Designing a minibinder for phosphoribosyl-dephospho-CoA transferase

The starting design is a 71-residue minibinder that lays three strands and a loop against its target, phosphoribosyl-dephospho-CoA transferase from Ligilactobacillus saerimneri.

Target sequence, possibly one domain of the protein: MVTYNVHDLVFFSDVTDLTYAGSCPDWVATAVMRAPVGVIRRGQAPAGMLPIGIRGSNKSQRFGAYLPVTAVTDHLTSQEIRHFGRSNRQDKMLPIWQALDQINPYLDTHQYDWGLSGSAAYELVTGIPTVNQNSDLDFIAFNQEQLTPPKAQHLLDWLNSFGPHADVQIMRGQAGFSLEDYCYHHGQGVLVKSLQGPYLSADPWNE

Starting design: MEELKKIFEGITKDMTLEEIEEVLKKKAEELGYKLEAFALDKETGYLKVVVQNLDEEGEWDDYIVLEEKLN

Here is the predicted structure of the unmutated complex.
């Protein structure tokens, strides 16, 4: 049995494999022709379907769709992607790649179950130039042991010390919250993204 | 984004949570958004508001978080 987690990448054959509400923008077919890949997104899907997102050439081009599980031709976890080789990095001198190379050994040595997501993950998998000088480094932290506020702040500061901004989503099952929000929230709580929609939590670790 | 900050207009920390919710829902809808969540920290006066754009297709974790210290 294959388990599909939020932020995993799935491959398929053709834009005609997708179903969606409403109309499909013209750019989606072009994006799928370049790379027939979608990101597993949080959300409900009909039985036998995966909720996925298609990324276009810029961050404003995001399209939500459903992909039959039977149409999946390949599946990469965000953890697998974090260890992808360097051959698909289009501009190897970008700060995001240098930061990733410095962060990965620490994560591996301390056995952190973290994955890579976002534009870096997309470029590593597809070879399509996606990251730039200002790109954030997006991590997905699975099975993360609860951090006290001081330990969370120390980790965030360390991740950010390599130049690029680090976005870490701490996963609780299929729900998740931001390490940065946890570090800097006020008494009104931390935003938790869940299958039933977003909510604000005073204790995102134990919900 | 500048227009969305108007969601805080007319809200003070003296208001009840029910009053705040009613204003937020109305303002969000007028601006083309759905109110998803909000919380007020009465000690600090900070109000955090979470909305989603009504015009976007599909769920994509694209929530907008706004925060303002109330008077």
């Amino acid at each position: 049995m294959v388990t599909y987690n939020v932020h995993d990448l799935v491959f398929f054959s053709d834009v005609t494999d997708l179903t969606y509400a409403g109309s499909c923008p013209d750019w989606v077919a072009t994006a799928v022709m370049r790379a027939p890949v979608g990101v597993i997104r949080r959300g409900q899907a009909p039985a036998g379907m995966l909720p996925i997102g298609i990324r276009g050439s810029n961050k404003s081009q995001r399209f939500g769709a459903y992909l039959p599980v039977t149409a999946v031709t390949d599946h990469l976890t965000s953890q697998e992607i974090r260890h992808f080789g360097r051959s698909n990095r289009q501009d190897k001198m970008l700060p995001i790649w240098q930061a990733l190379d410095q962060i990965n050994p620490y994560l591996d040595t301390h056995q952190y179950d973290w994955g890579l997501s976002g534009s870096a993950a997309y470029e590593l998998v597809t070879g399509i130039p996606t990251v730039n000088q200002n790109s954030d480094l997006d991590f997905i932290a699975f099975n993360q042991e609860q951090l006290t506020p001081p330990k969370a702040q120390h980790l965030l500061d360390w991740l950010n010390s390599f130049g690029p901004h680090a976005d870490v989503q701490i996963m609780r099952g299929q729900a998740g919250f931001s390490l940065e929000d946890y570090c800097y929230h006020h008494g009104q709580g931390v935003l938790v993204k869940s299958l039933q929609g977003p909510y604000l939590s005073a204790d995102p670790w134990n919900e | 984004m500048e227009e969305l900050k108007k969601i805080f207009e007319g809200i003070t920390k003296d208001m009840t949570l029910e009053e705040i919710e009613e204003v937020l829902k109305k303002k969000a809808e007028e601006l083309g958004y759905k109110l998803e969540a909000f919380a007020l920290d009465k000690e600090t006066g900070y109000l955090k508001v979470v909305v989603q754009n009504l015009d976007e297709e599909g769920e994509w974790d694209d929530y907008i978080v706004l925060e303002e210290k109330l008077n």

On the binder's strands, K48 forms a salt bridge with target D181 and a hydrogen bond to the backbone of target G189, while E36, A37 and V50 cover a nonpolar patch of target L191, P198 and L200. In the loop, W60 rests among target V39, R41, G53 and R62, and D61 and D62 pair with target R42 and R62, respectively.

All structures and effects here are computed, by modelling and comparing interfaces, rather than measured. Each candidate is made from the current lead and judged against it. Residues belong to the binder unless marked as the target's.

1. What do Y46->H, K48->T and E67->N do together? Prediction: They greatly impair binding. The candidate cannot be reliably placed on the target. Threonine is uncharged and probably too short to replace K48 at target D181 and G189, but the contacts of Y46 with target H186 and E67 with target Q188 are also at stake.

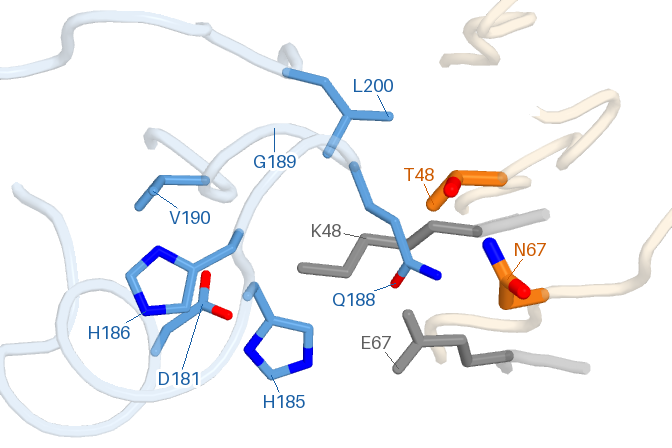
K48->T and E67->N near target D181, Q188 and G189, with old side chains gray, new ones orange and target residues blue. The close-ups each come from a single predicted structure, whose polar contacts are dashed; the description keeps to bonds found in a majority of the models.

2. How does E36->M fare? Prediction: It is a better predicted binder and becomes the current lead. Both side chains reach from the first strand to target P198, whose nonpolar ring plausibly suits methionine better than charged glutamate.

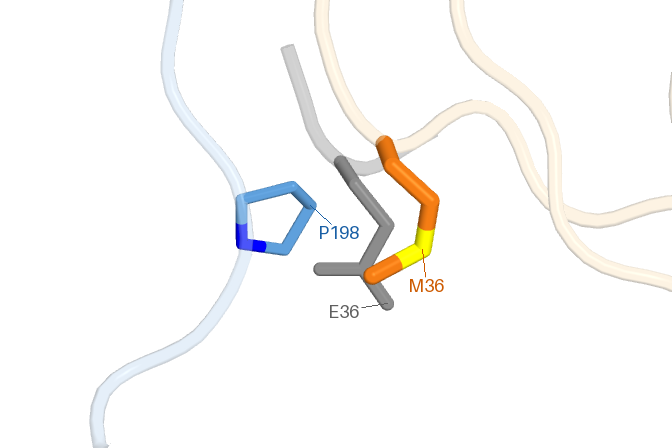
E36->M beside target P198.

3. What follows from L47->R, in the second strand? Prediction: It impairs binding and is dropped. Leucine only grazes target Q188, and arginine finds no lasting partner. Y46 gains contact with target Q188 while D41 leaves target G187, so the effect may be indirect.

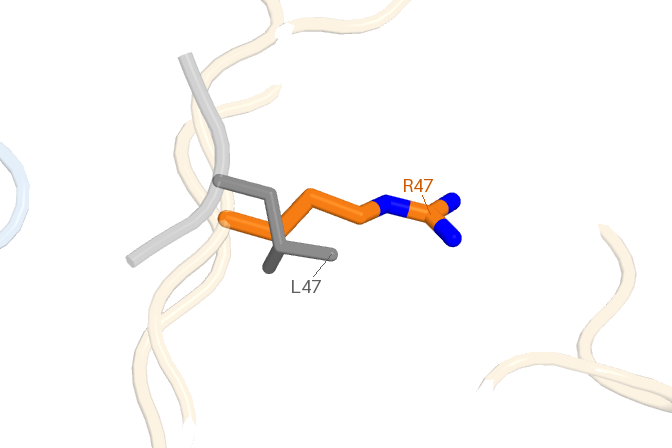
L47->R, with no target residue close enough to show.

4. What about A39->N with K48->R? Prediction: The pair improves binding, and both are kept. Where alanine simply touches target Q188, N39 hydrogen-bonds to its backbone and also meets target L200. R48 preserves lysine's bonds to target D181 and G189 and reaches target H185, which also replaces target Q188 as the partner of E67. Either replacement could supply the gain.

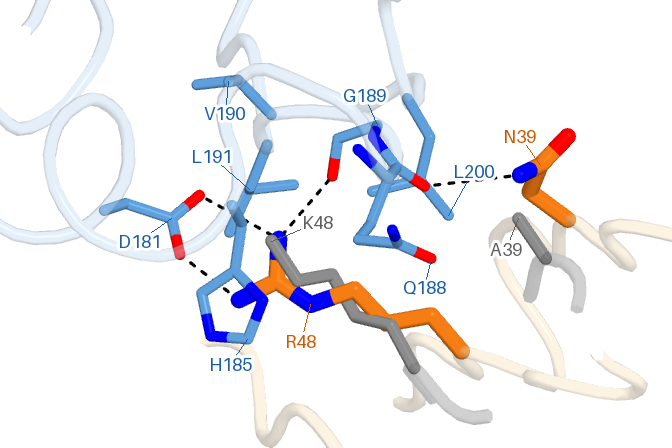
K48->R and A39->N near target D181, H185, Q188 and L200.

5. How do A37->I and W60->V affect the design? Prediction: The candidate is a poorer predicted binder, so the current lead stands. I37 makes fuller contact than alanine with target P198, Y199 and L200. However, V60 trades tryptophan's contacts with target G53 and R62 for target H7 and R41, and D61 loses its backbone hydrogen bond to target K193. Removing the large ring may unsettle the loop.

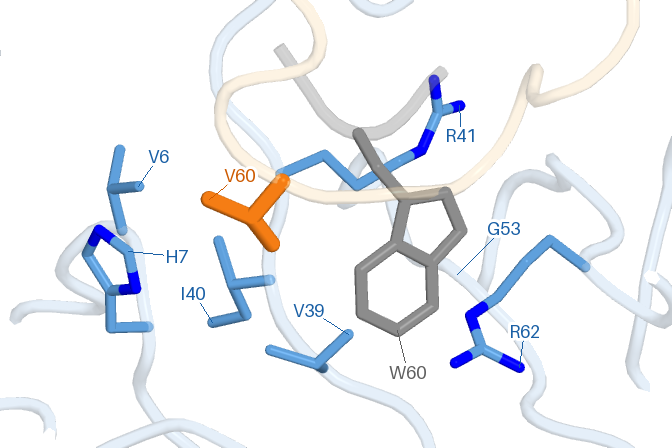
W60->V among target H7, V39, R41, G53 and R62.

6. What happens with E56->D and D62->E in the loop? Prediction: Binding is essentially unchanged, and neither is kept. Position 56 gives up only a glancing contact with target R62, while E62 retains the salt bridge to it. Either acid seems adequate at position 62.

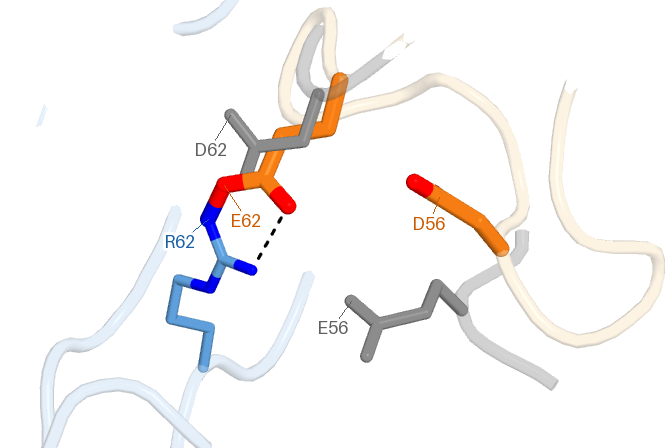
D62->E and E56->D around target R62.

7. What does Y63->W do? Prediction: It sharply impairs binding and is discarded. Tryptophan keeps tyrosine's contacts with target K193 and P198 and adds target G197, but D61 loses its backbone bond to target K193. The larger ring may displace the loop, so extra contact need not help.

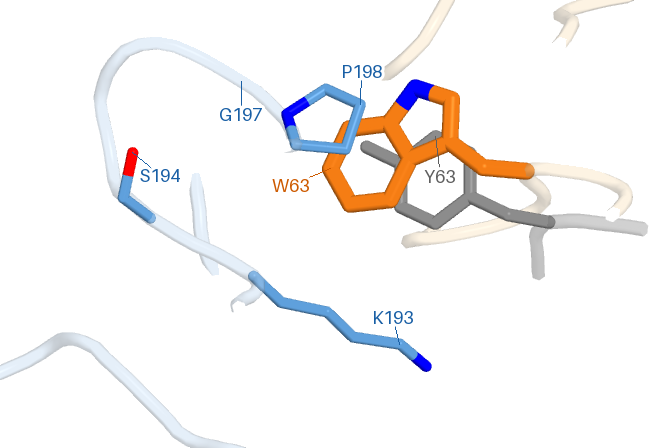
Y63->W beside target K193, G197 and P198.

8. How do F38->P and E67->D fare? Prediction: This is a much poorer predicted binder, and the current lead remains. F38 only brushes target L200, but proline lacks a backbone NH and may distort the first strand. On the third strand, D67 loses glutamate's hydrogen bond to target H185 and scarcely reaches target Q188. Either change could be responsible.

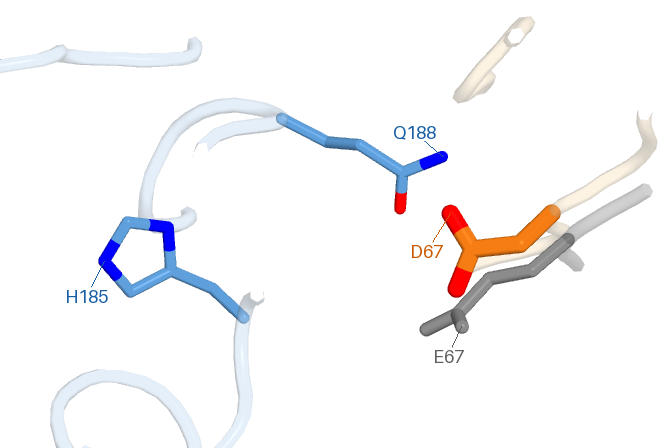
E67->D near target H185 and Q188.

9. What comes of Y46->I, D62->H and E67->F? Prediction: Binding is severely impaired, and none is kept. No dependable bound arrangement emerges. The original residues touch target Q188, pair with target R62 and hydrogen-bond to target H185, respectively. Removing both acids and the tyrosine ring may sacrifice too much at once.

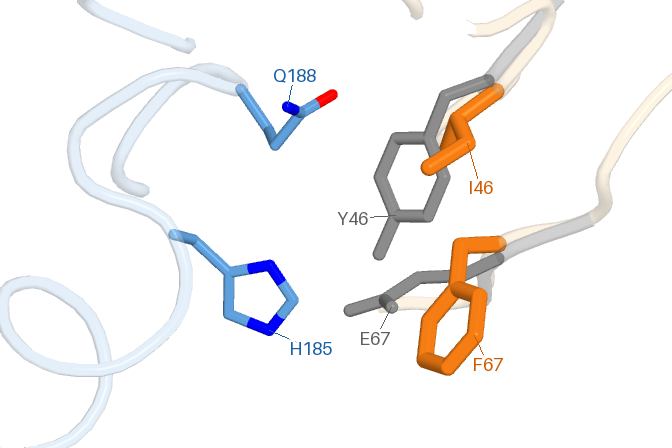
E67->F and Y46->I, overlaid on the earlier design's pose, near target H185 and Q188.

10. What if E67->R reverses a single charge? Prediction: It strongly impairs binding and is dropped. Arginine exchanges the hydrogen bond to target H185 for bonds to target H186 and Q188. These contacts look reasonable and do not explain the result.

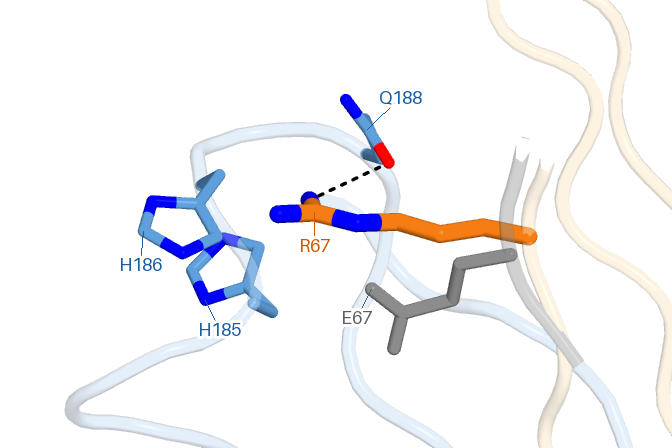
E67->R beside target H185, H186 and Q188.

11. How does R48->A combine with D61->N? Prediction: The result is a far poorer predicted binder and is set aside. Its placement on the target is uncertain. Alanine cannot reproduce arginine's bonds to target D181 and G189, and neutral asparagine cannot form a salt bridge with target R42. Both the strands and the loop probably lose an anchor.

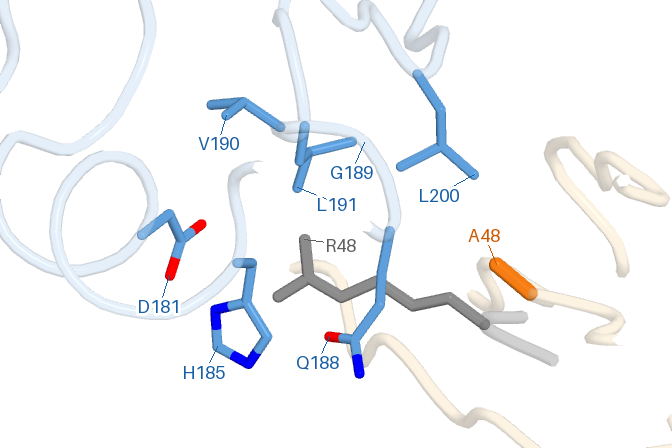
R48->A near target D181, H185, G189 and L200.

12. What about E59->L with E67->D? Prediction: They improve binding and join the current lead. E59 contacts target G64, whereas L59 spreads across target R41, G64, A65 and Y66 and bonds through its backbone to target R41. D67 hydrogen-bonds to target Q188 instead of H185. Aspartate is tolerated here, which hints that proline was the main problem in candidate 8.

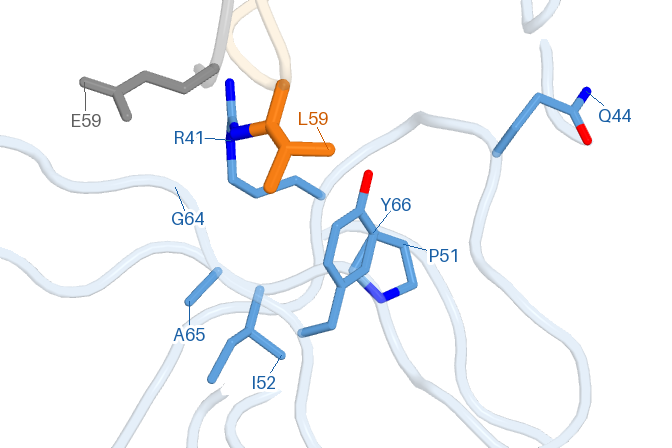
E59->L among target R41, G64, A65 and Y66.

13. What is the effect of F38->Y and Y63->D? Prediction: They impair binding and are not retained. Position 38 still only skims target L200. D63 keeps tyrosine's contact with target P198 but loses target K193, while L59 and D61 lose bonds to target R41, R42 and K193. This suggests that tyrosine braces the loop.

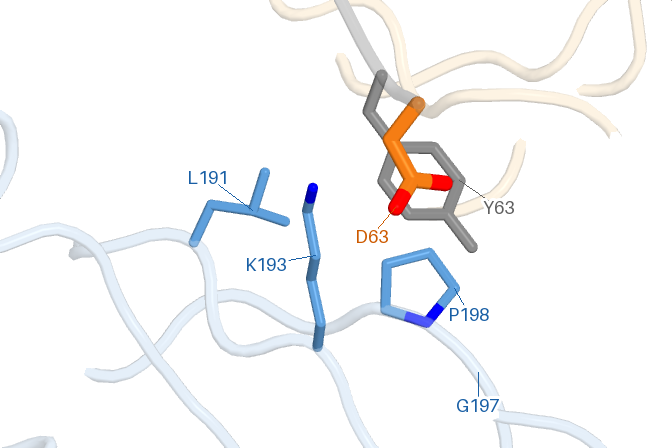
Y63->D near target K193 and P198.

14. How do E29->A, M36->L and A37->V fare? Prediction: The candidate is a better predicted binder, and all three carry forward. Position 29, on the second helix, has no persistent target contact either way. L36 stays against target P198, and V37 meets target L200 more fully than alanine does. A closer nonpolar fit may explain the gain, although L59 loses some contact and no replacement is tested alone.

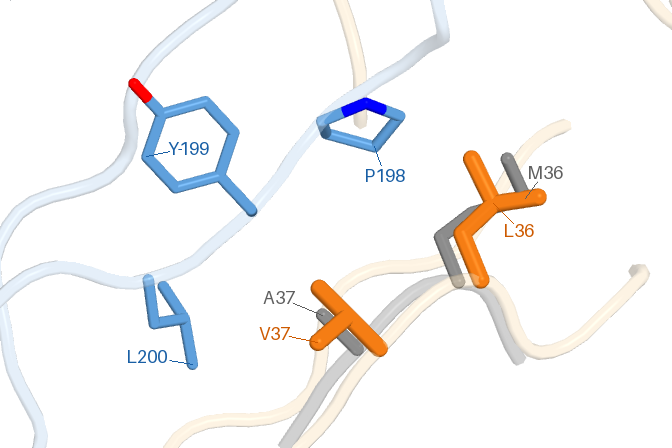
A37->V and M36->L beside target P198, Y199 and L200.

15. What happens with V37->Y and L59->E? Prediction: Binding is greatly impaired, so the current lead holds. Y37 adds hydrogen bonds to the backbone of target P198 and Y199, but L36 comes off target P198, perhaps crowded by the ring. Meanwhile, E59 loses leucine's backbone bond to target R41 and finds no stable substitute.

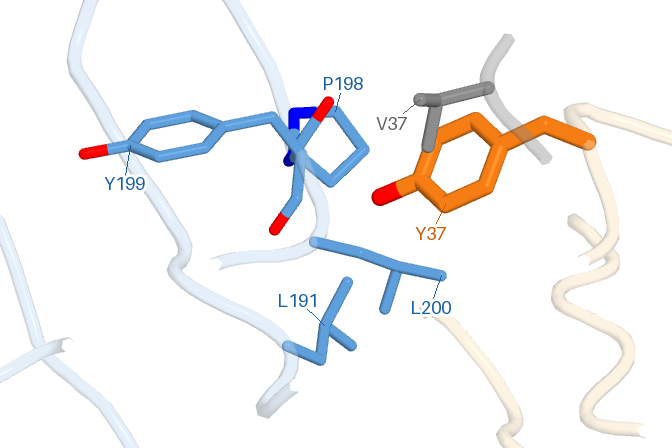
V37->Y near target L191, P198, Y199 and L200.

16. What do V23->I, L36->M and N39->E do together? Prediction: They make a poorer predicted binder and are not kept. Position 23, on the second helix, makes no lasting target contact, and position 36 still meets target P198. The hydrogen bond from position 39 shifts along the target backbone from Q188 to G189, and D67 loses its bond to target Q188. An added acid near target D181 may be unfavorable, but its effect is not isolated.

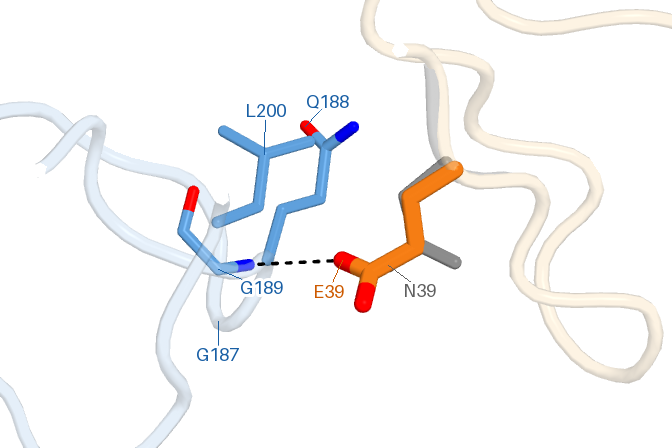
N39->E near target Q188, G189 and L200.

The best design overall is candidate 14, a far better predicted binder than the start, with a confidently modelled interface. It carries E29->A, E36->L, A37->V, A39->N, K48->R, E59->L and E67->D.

Final design: MEELKKIFEGITKDMTLEEIEEVLKKKAAELGYKLLVFNLDKETGYLRVVVQNLDEEGLWDDYIVLDEKLN

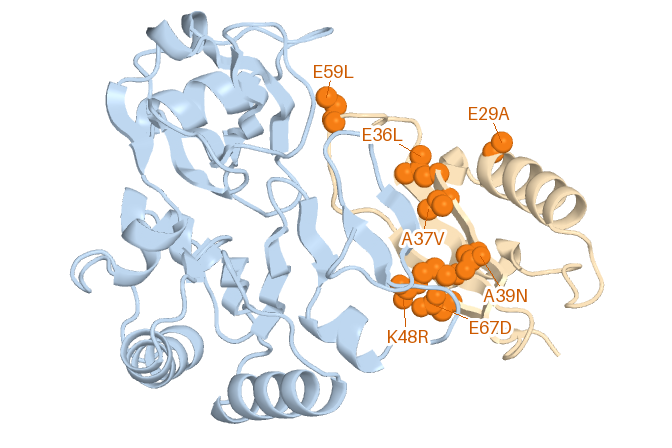
The final complex, with the target pale blue, the binder pale orange and side chains that differ from the start as orange spheres.

On the binder's strands, the predictions favor moderate-sized nonpolar side chains at 36, 37 and 50 over target L191, P198 and L200. They also favor a long positive side chain at 48 that reaches target D181 and G189, with N39 and D67 hydrogen-bonding to target Q188 and Y46 alongside. In the loop, they favor L59 and a large aromatic at 60, acids at 61 and 62 facing target R42 and R62, and tyrosine at 63 against target K193 and P198.

The clearest things to avoid are arginine at 47 or 67 and tryptophan at 63, each tested alone. Combined replacements also argue, less directly, against short side chains at 48, proline at 38, tyrosine at 37, valine at 60, aspartate at 63 and removing the charge at 61 or 62.